# Refining an antibody Fv against an ArsR/SmtB metalloregulator

The target was an ArsR/SmtB family metalloregulatory transcription factor from Thermomicrobia. Its site combined a hydrophobic helical surface with a charged rim extending across a loop and neighbouring strands.

Target sequence: MGTHEEMDLITGETPRGGEVDQGALHPRLGRRFARRVEPQEARRQAELLAKYFRGLTDVTRLRILDLLIREGELNVSELVERLDQPQGRVSSHLACLRDCGYVSARREGKFVYYRVADQRVPLLLALAKDMLADHAEAIIACTRM

Starting Fv: VH: EVKLVESEGGLVQPGSSMKFSCTASGFTFSDYWMAWVRQVPGKGLEWVANIGASGRRKDYLDSLKSRFIISRDNAKNILYLQMSSLKSEDTATYYCARIDMYIGRFYWGQGTTLTVSS VL: DIVMTQSQKFMSTSVGDRVSVTCKASQNIHISVAWYQQKPGQSPKALIYSASFRFSGVPDRFTGSGSGTDFTLTINNVQSEDLAYFCQQSNLFTYTFGGGTKLEIK

This is the structural model for those sequences.
Amino acid sequence: MGTHEEMDLITGETPRGGEVDQGALHPRLGRRFARRVEPQEARRQAELLAKYFRGLTDVTRLRILDLLIREGELNVSELVERLDQPQGRVSSHLACLRDCGYVSARREGKFVYYRVADQRVPLLLALAKDMLADHAEAIIACTRM
Amino acid sequence: EVKLVESEGGLVQPGSSMKFSCTASGFTFSDYWMAWVRQVPGKGLEWVANIGASGRRKDYLDSLKSRFIISRDNAKNILYLQMSSLKSEDTATYYCARIDMYIGRFYWGQGTTLTVSS
Amino acid sequence: DIVMTQSQKFMSTSVGDRVSVTCKASQNIHISVAWYQQKPGQSPKALIYSASFRFSGVPDRFTGSGSGTDFTLTINNVQSEDLAYFCQQSNLFTYTFGGGTKLEIK
Repeated sequence: MGTHEEMDLITGETPRGGEVDQGALHPRLGRRFARRVEPQEARRQAELLAKYFRGLTDVTRLRILDLLIREGELNVSELVERLDQPQGRVSSHLACLRDCGYVSARREGKFVYYRVADQRVPLLLALAKDMLADHAEAIIACTRM
Repeated sequence: EVKLVESEGGLVQPGSSMKFSCTASGFTFSDYWMAWVRQVPGKGLEWVANIGASGRRKDYLDSLKSRFIISRDNAKNILYLQMSSLKSEDTATYYCARIDMYIGRFYWGQGTTLTVSS
Repeated sequence: DIVMTQSQKFMSTSVGDRVSVTCKASQNIHISVAWYQQKPGQSPKALIYSASFRFSGVPDRFTGSGSGTDFTLTINNVQSEDLAYFCQQSNLFTYTFGGGTKLEIK
């Protein structure tokens, strides 16, 4: 299995077990090129991305993100009040969001304040909402989720 | 249709106070951050202050925070800017703006002009 | 505060030209930049968000690019009404603007 392939110049990564085609360049330095990702690594990348998106597949977590985007920062008690949910559940959702990299926390005195991790998180949600608007009826009707 | 209408501007003397209002319609006002941005004639834009959707979070340009207060009335859909101890360098067109916090876009009012001159 | 710098205050150009307006952020802001056009006597009009996405109704002769600290608005086929352009960083807690670049159409 692995021969495949191959290189050069190019571009951005590590050799894999299995290699390539090319021009006058040294075989291992082949094209610069975007290297082909091995099938096992491609699968691993997809599994990681799927796990990352599963961090967003909860209504309360999406509501937390919306509140943090709209208010900037909130501590746990403020989120509990706005969500009308038990503190233990809110804290568990915040831990999940933090572990997935959607929110960060800072301590100020005895309070811990949460915010979205960086500016790309609101953009991701905005893009998803824009696409969702085109498909809302079909998604509401879908039973395979 | 989204609409932001600033109150009438004016000519005031240095040291005076003035309050601008901005009436919002065509959207759910309490869902959005709002801002004031000013522009000296012939110059660039200067962010003055913004206020969170609930009115709880307020941020100011450091040089203005001792003299300017942003506030909002979500029941009446009005944004305010209270300005005190006005100086000639506060002469500018002041824009009310709505901020889309997901993409950072400003939606601008038409602007209102404050002139501070003796 | 994140400072946005547009080093060129004025640029001379002609109708039909291609012009690139640049903007530099004082720290990494990823793609969190918006671009606005302003005509004399008018409020600013949004062109681009998140560095490269055009708002609905904005002609495709406006393209945005860049990430990190260096951003560019490219204007193809400059027209006589293309006047002033400025960038804005869109960090969640503060918003700051570049000083603007005015096109002088000859």

All structures and binding effects described here were computed, not measured. Numbering is sequential along each chain rather than following an antibody scheme. Binder residues are labelled heavy or light, and unlabelled residues belong to the target. Each candidate was built from, and compared with, the best design so far, called the parent.

## 1. Heavy R56S and light S32T

Heavy R56, in CDR-H2, formed a salt bridge with E78, while light S32, in CDR-L1, rested against Q119. Following these replacements, predicted binding was essentially unaltered. The pose shifted and the bridge disappeared, but light T32 still met Q119. The bridge was perhaps dispensable, or its loss offset. The parent was retained.

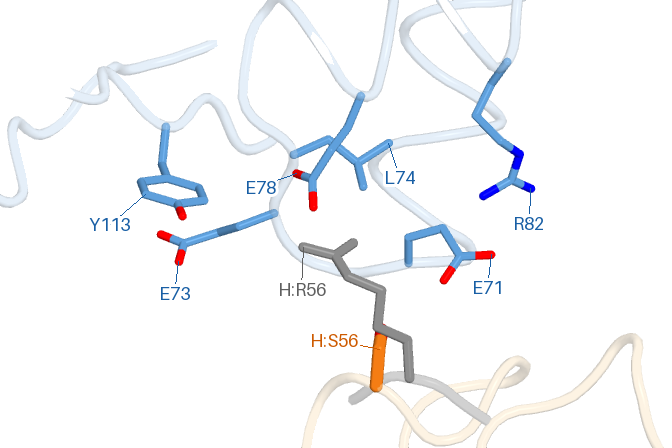
Heavy R56S near E78 and R82, with the old side chain gray, the new one orange and target residues blue. Dashes in these pictures mark polar contacts in a single prediction; a bond that most other predictions lack is treated as absent in the text.

## 2. Heavy S54Y/Y102I

Heavy S54, in CDR-H2, hydrogen-bonded to E71. Heavy Y102, in CDR-H3, hydrogen-bonded to D66 and K129 while lying against I69, P122, L125 and A126. Introducing the pair greatly decreased predicted affinity, and no reliable complex emerged. Isoleucine lacks tyrosine's reach and hydroxyl, a plausible cause, although added bulk at heavy 54 could also have contributed.

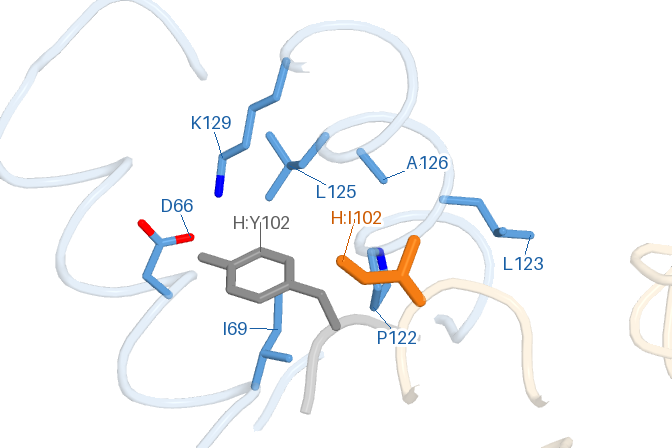
Heavy Y102I among D66, I69, P122 and K129.

## 3. Heavy W33D and light I29Y/I31L/L92Y

Heavy W33, in CDR-H1, covered R70 through G72 and hydrogen-bonded to the R70 backbone. Light I29 had no persistent contact, light I31 touched L123, and light L92, in CDR-L3, met V116 and P122. The computed binding outlook was strongly negative, with no dependable pose. Exchanging a broad ring for a carboxylate beside E71 was probably costly, but four simultaneous replacements obscured the cause.

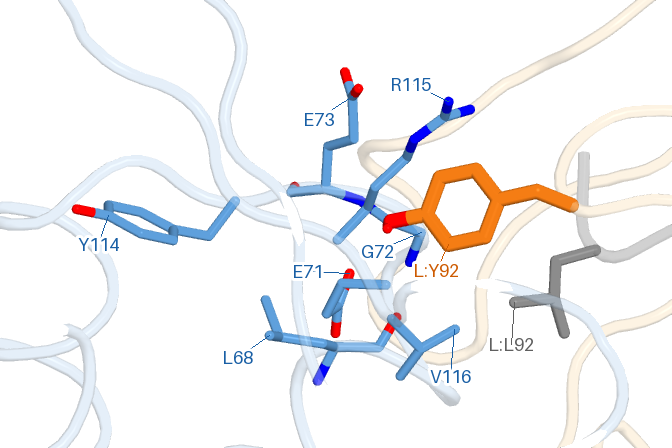
Light L92Y near R115 and V116, with the candidate laid onto the parent's pose.

## 4. Light S32A/S50V

Light S32 contacted Q119, and light S50, in CDR-L2, contacted L123. The modelled verdict was roughly neutral for binding, so the parent stayed. In a shifted pose, light V50 kept its partner, heavy I103 reached L123 and light F53 reached L127. However, light A32 only grazed Q119 and light L92 left V116, so gains and losses apparently balanced.

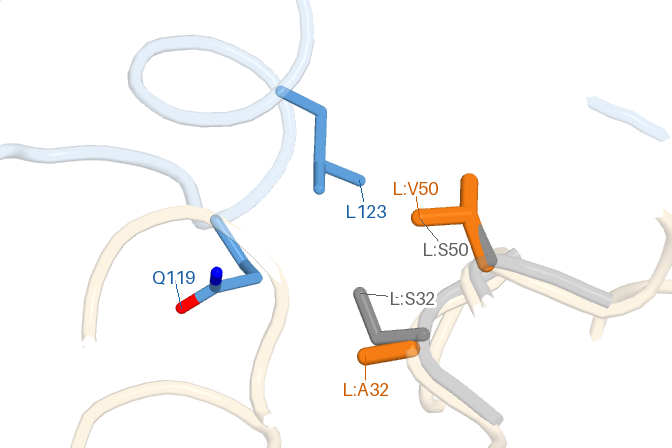
Light S32A/S50V beside Q119 and L123, with the parent laid onto the new pose.

## 5. Heavy I103T and light S32T

Heavy I103, in CDR-H3, brushed L123 and A126, while light S32 lay against Q119. Were the binder to take on both threonines, the expected result would be improved binding. The Fv moved, bringing light F53 onto L127 but breaking the heavy D31–R70 salt bridge and heavy S54–E71 hydrogen bond. Light T32 kept Q119, and heavy T103 remained peripheral. Extra hydrophobic packing may have helped, though the contacts gave no clear explanation. This candidate became the parent.

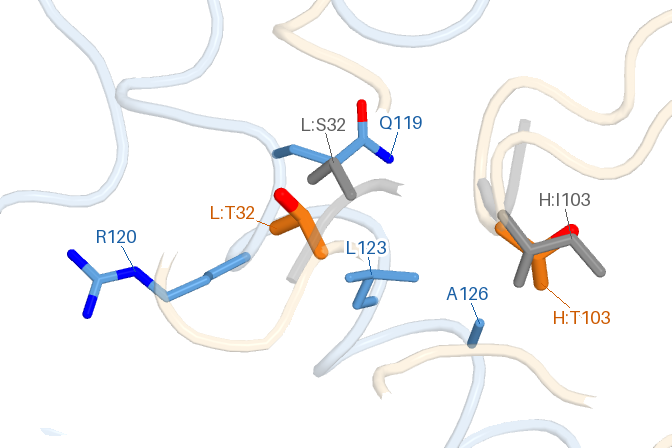
Heavy I103T and light S32T near Q119, L123 and A126.

## 6. Heavy Y102E and light F93Y

Heavy Y102 still linked D66 and K129, and light F93, in CDR-L3, lay over G72 and R115. Following these replacements, predicted binding was reduced. Heavy E102 retained only P122 and A126. Light Y93 hydrogen-bonded to the L68 backbone, and the shifted pose restored the bonds from heavy D31 and heavy S54. Losing the original tyrosine's packing and hydrogen bonds probably outweighed these gains.

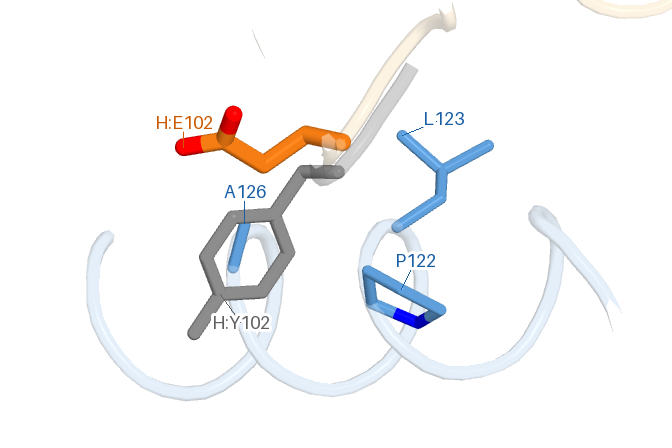
Heavy Y102E near P122, L123 and A126, with the parent laid onto the new pose.

## 7. Heavy Y102F and light F93W

Both replacements preserved aromatic character, at heavy Y102 between D66 and K129 and at light F93 against G72 and R115. Introducing them sharply decreased computed affinity and left no credible pose. Phenylalanine lacks only tyrosine's hydroxyl, suggesting that this group mattered, but the larger tryptophan may also have fitted poorly.

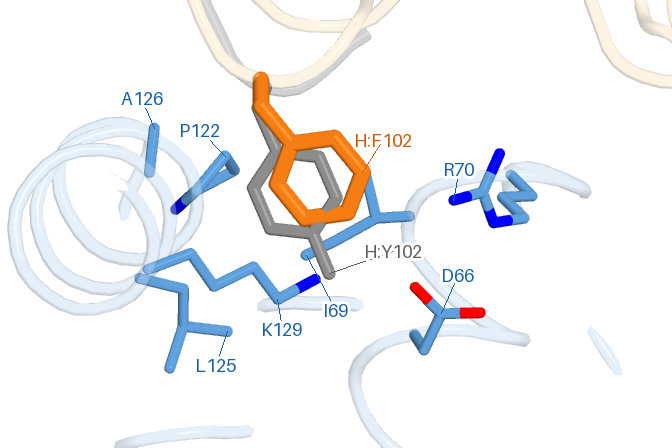
Heavy Y102F among D66, I69, L125 and K129.

## 8. Heavy A53V and light F55L

Heavy A53, in CDR-H2, skimmed R70, whereas light F55, in CDR-L2, had no lasting contact. The predicted binding outlook was about neutral, and neither replacement was kept. Heavy V53 settled against R70, heavy D31 and heavy S54 regained their bonds, and heavy W33 bonded to the I69 backbone. Heavy Y102 lost its packing against K129. Evidently, added contacts did not guarantee a benefit.

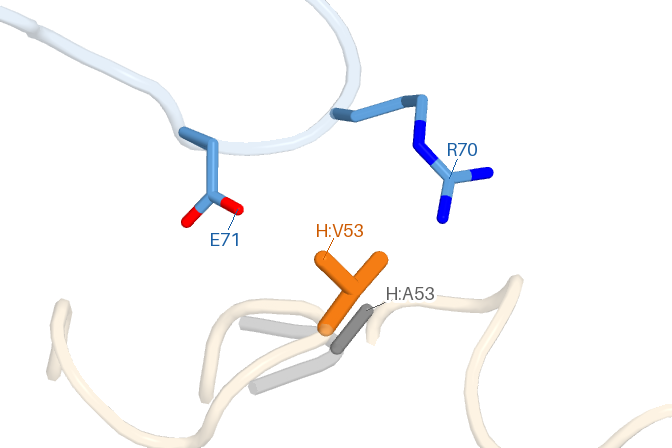
Heavy A53V beside R70 and E71, with the parent laid onto the new pose.

## 9. Heavy Y102L and light L92Y

Heavy Y102 occupied the patch around I69 and P122, while light L92 now touched D118. The modelled verdict was severely destabilizing for binding, and the Fv could not be placed reliably. Leucine cannot reproduce tyrosine's side-chain hydrogen bonds, a likely liability. However, light L92Y had also appeared in candidate 3 and remained suspect.

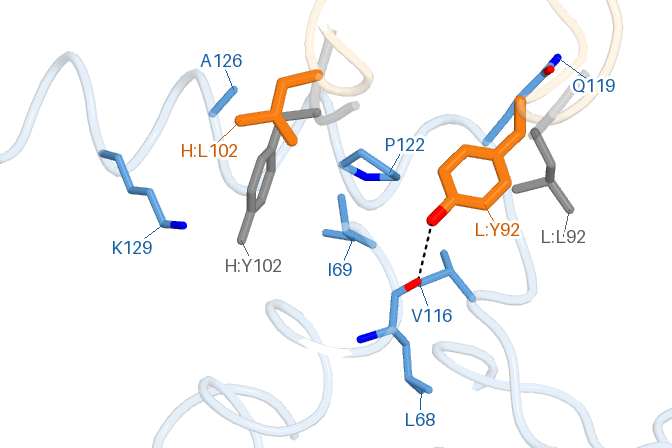
Heavy Y102L and light L92Y near I69, V116, P122 and K129.

## 10. Heavy W33D and light S52L

Heavy W33 lay along R70 and bonded to its backbone, while light S52, in CDR-L2, had no regular partner. With both replaced, the expected result was a large loss of binding, and no trustworthy pose remained. Because light S52 lay outside the interface, removing the tryptophan was the likelier cause, consistent with candidate 3.

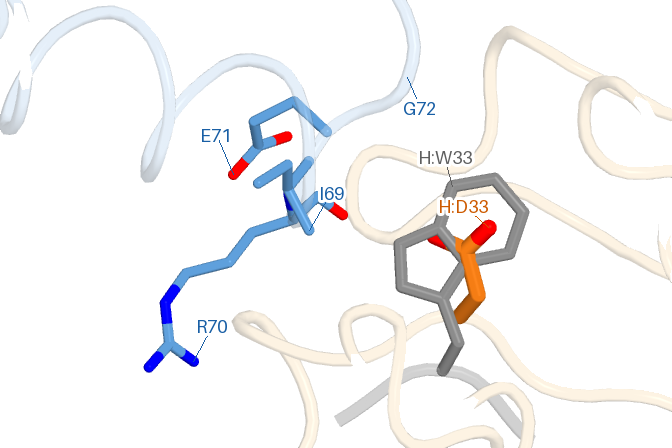
Heavy W33D beside I69, R70, E71 and G72.

## 11. Heavy T103I and light F93Y

Heavy T103 grazed Q119, L123 and A126, and light F93 covered G72 and R115. Following these replacements, modelled binding was reduced. Heavy I103 remained marginal, light Y93 added a hydrogen bond to the G72 backbone, and heavy Y102 stopped packing against K129. The contacts did not settle the cause, although burying a hydroxyl can cost more than its new bond repays.

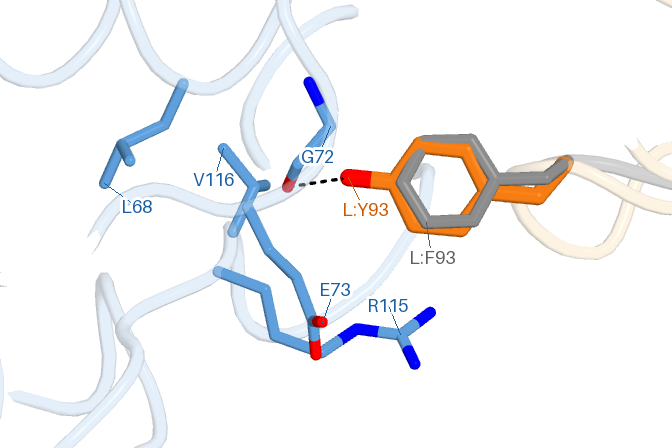
Light F93Y near G72, E73 and R115.

## 12. Heavy G52S/A53V and light F55L/S90L

Heavy G52 and light F55 lacked stable contacts. Heavy A53 skimmed R70, and light S90, in CDR-L3, skimmed Q119. Introducing all four replacements increased predicted affinity. Heavy S52 now pressed against E71, and heavy V53 packed against R70 with a hydrogen bond between their backbones. The polar contacts gained in candidate 8 reappeared, although light F53 left L127.

Since heavy A53V with light F55L had been neutral, the two additional replacements probably made the difference. The contacts pointed toward heavy S52, as light L90 remained marginal, but neither was tested alone. All four were carried forward.

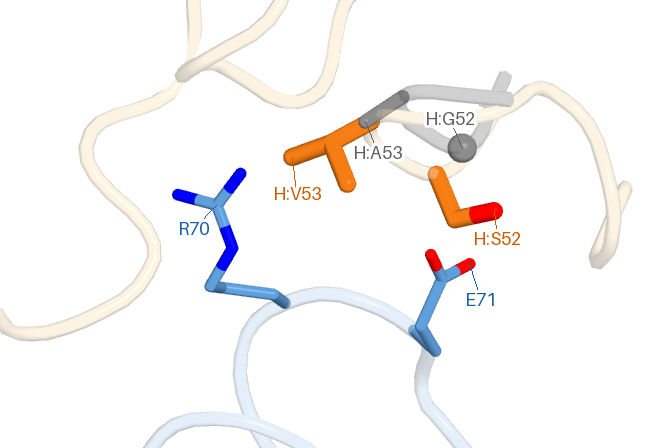
Heavy G52S/A53V beside R70 and E71.

## 13. Heavy S54N and light L90Y

Heavy S54 hydrogen-bonded to E71, and light L90 scarcely reached Q119. The computed binding outlook was strongly negative. Heavy N54 kept its bond, but the pose shifted, separating heavy S52 from E71 and breaking the heavy W33–I69 and heavy V53–R70 hydrogen bonds. Either larger side chain could have disturbed this close fit.

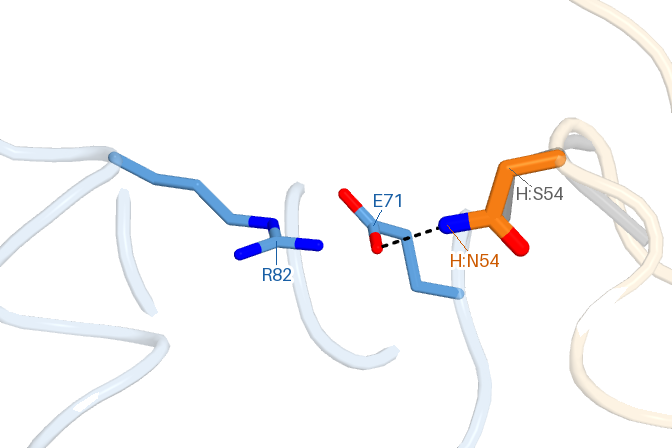
Heavy S54N near E71 and R82.

## 14. Heavy R57Y/T103I

Heavy R57, in CDR-H2, brushed E71 through E73, while heavy T103 brushed Q119, L123 and A126. The predicted verdict was approximately neutral for binding, leaving the parent in place. Heavy Y57 lay against E73, but heavy R56 lost its bond to that residue's backbone, and heavy Y102 lost a bond to Q119 and packing against K129. These effects plausibly cancelled.

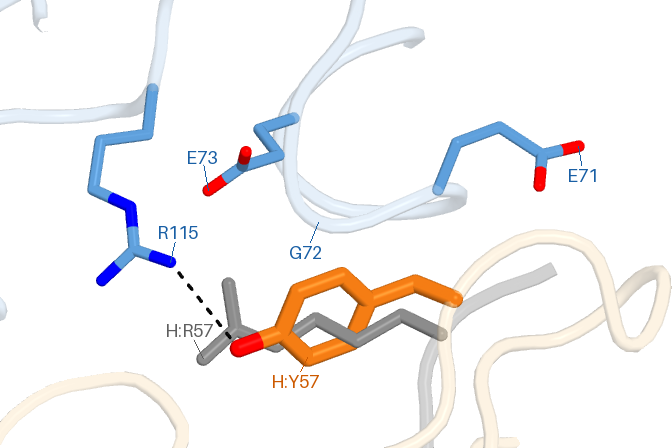
Heavy R57Y near E71, G72 and E73.

## 15. Heavy T103I/G104N

These CDR-H3 neighbours made only glancing contacts, both with Q119 and heavy T103 also with L123 and A126. With both replaced, the expected result was improved binding. The new side chains remained peripheral, but the pose shifted so that light S50 met L123, light F53 met L127 and light L90 met Q119. The benefit therefore seemed indirect, arising from closer seating of the light chain. Heavy T103I had brought no gain in other pairings, which implicated heavy N104 without isolating it. Both were kept.

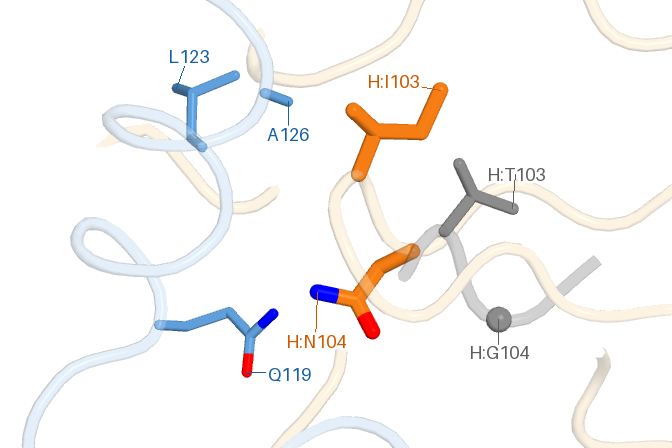
Heavy T103I/G104N beside Q119, L123 and A126.

## 16. Heavy S52G and light H30F

Heavy S52 now both touched and hydrogen-bonded to E71, and light H30, in CDR-L1, rested against R120. Following these replacements, predicted binding was greatly reduced. Light F30 still met R120, but heavy G52 lost E71, heavy R56 released E73 and L74, and light L90 lost its packing against Q119. Glycine may have loosened CDR-H2, although a penalty from phenylalanine could not be excluded.

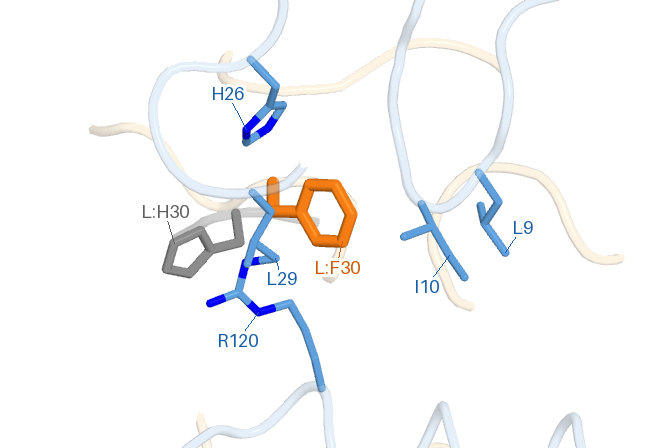
Light H30F near R120, L9, I10 and L29.

## What the target favored

Candidate 15 was the best design, with predicted binding far better than the start and a confidently modelled interface. It carried heavy G52S/A53V/G104N and light S32T/F55L/S90L, with heavy 103 back at isoleucine.

Final Fv: VH: EVKLVESEGGLVQPGSSMKFSCTASGFTFSDYWMAWVRQVPGKGLEWVANISVSGRRKDYLDSLKSRFIISRDNAKNILYLQMSSLKSEDTATYYCARIDMYINRFYWGQGTTLTVSS VL: DIVMTQSQKFMSTSVGDRVSVTCKASQNIHITVAWYQQKPGQSPKALIYSASFRLSGVPDRFTGSGSGTDFTLTINNVQSEDLAYFCQQLNLFTYTFGGGTKLEIK

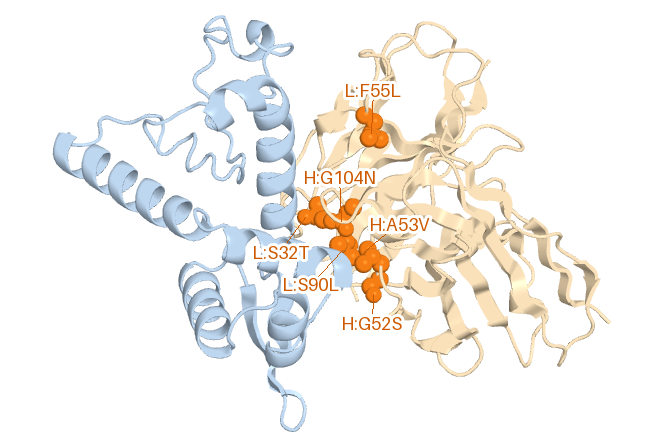
The final complex, with the target pale blue, the binder pale orange and side chains differing from the start as orange spheres.

The predictions favored two aromatic anchors: tyrosine at heavy 102, spanning the hydrophobic patch to reach D66 and K129, and tryptophan at heavy 33, covering R70 through G72. Around R70 and E71, they favored aspartate at heavy 31, small hydroxyl-bearing serines at heavy 52 and 54, and valine between them. Light T32, S50, F53 and L90 supplied uncharged packing along Q119, L123 and L127, while light F93 covered G72 and R115.

Although no replacement was tested alone, the predictions argued against replacing either anchor, enlarging heavy 54 or light 93, returning heavy 52 to glycine, or placing tyrosine at light 90 or 92. They favored keeping the anchors intact and adjusting the smaller residues around them.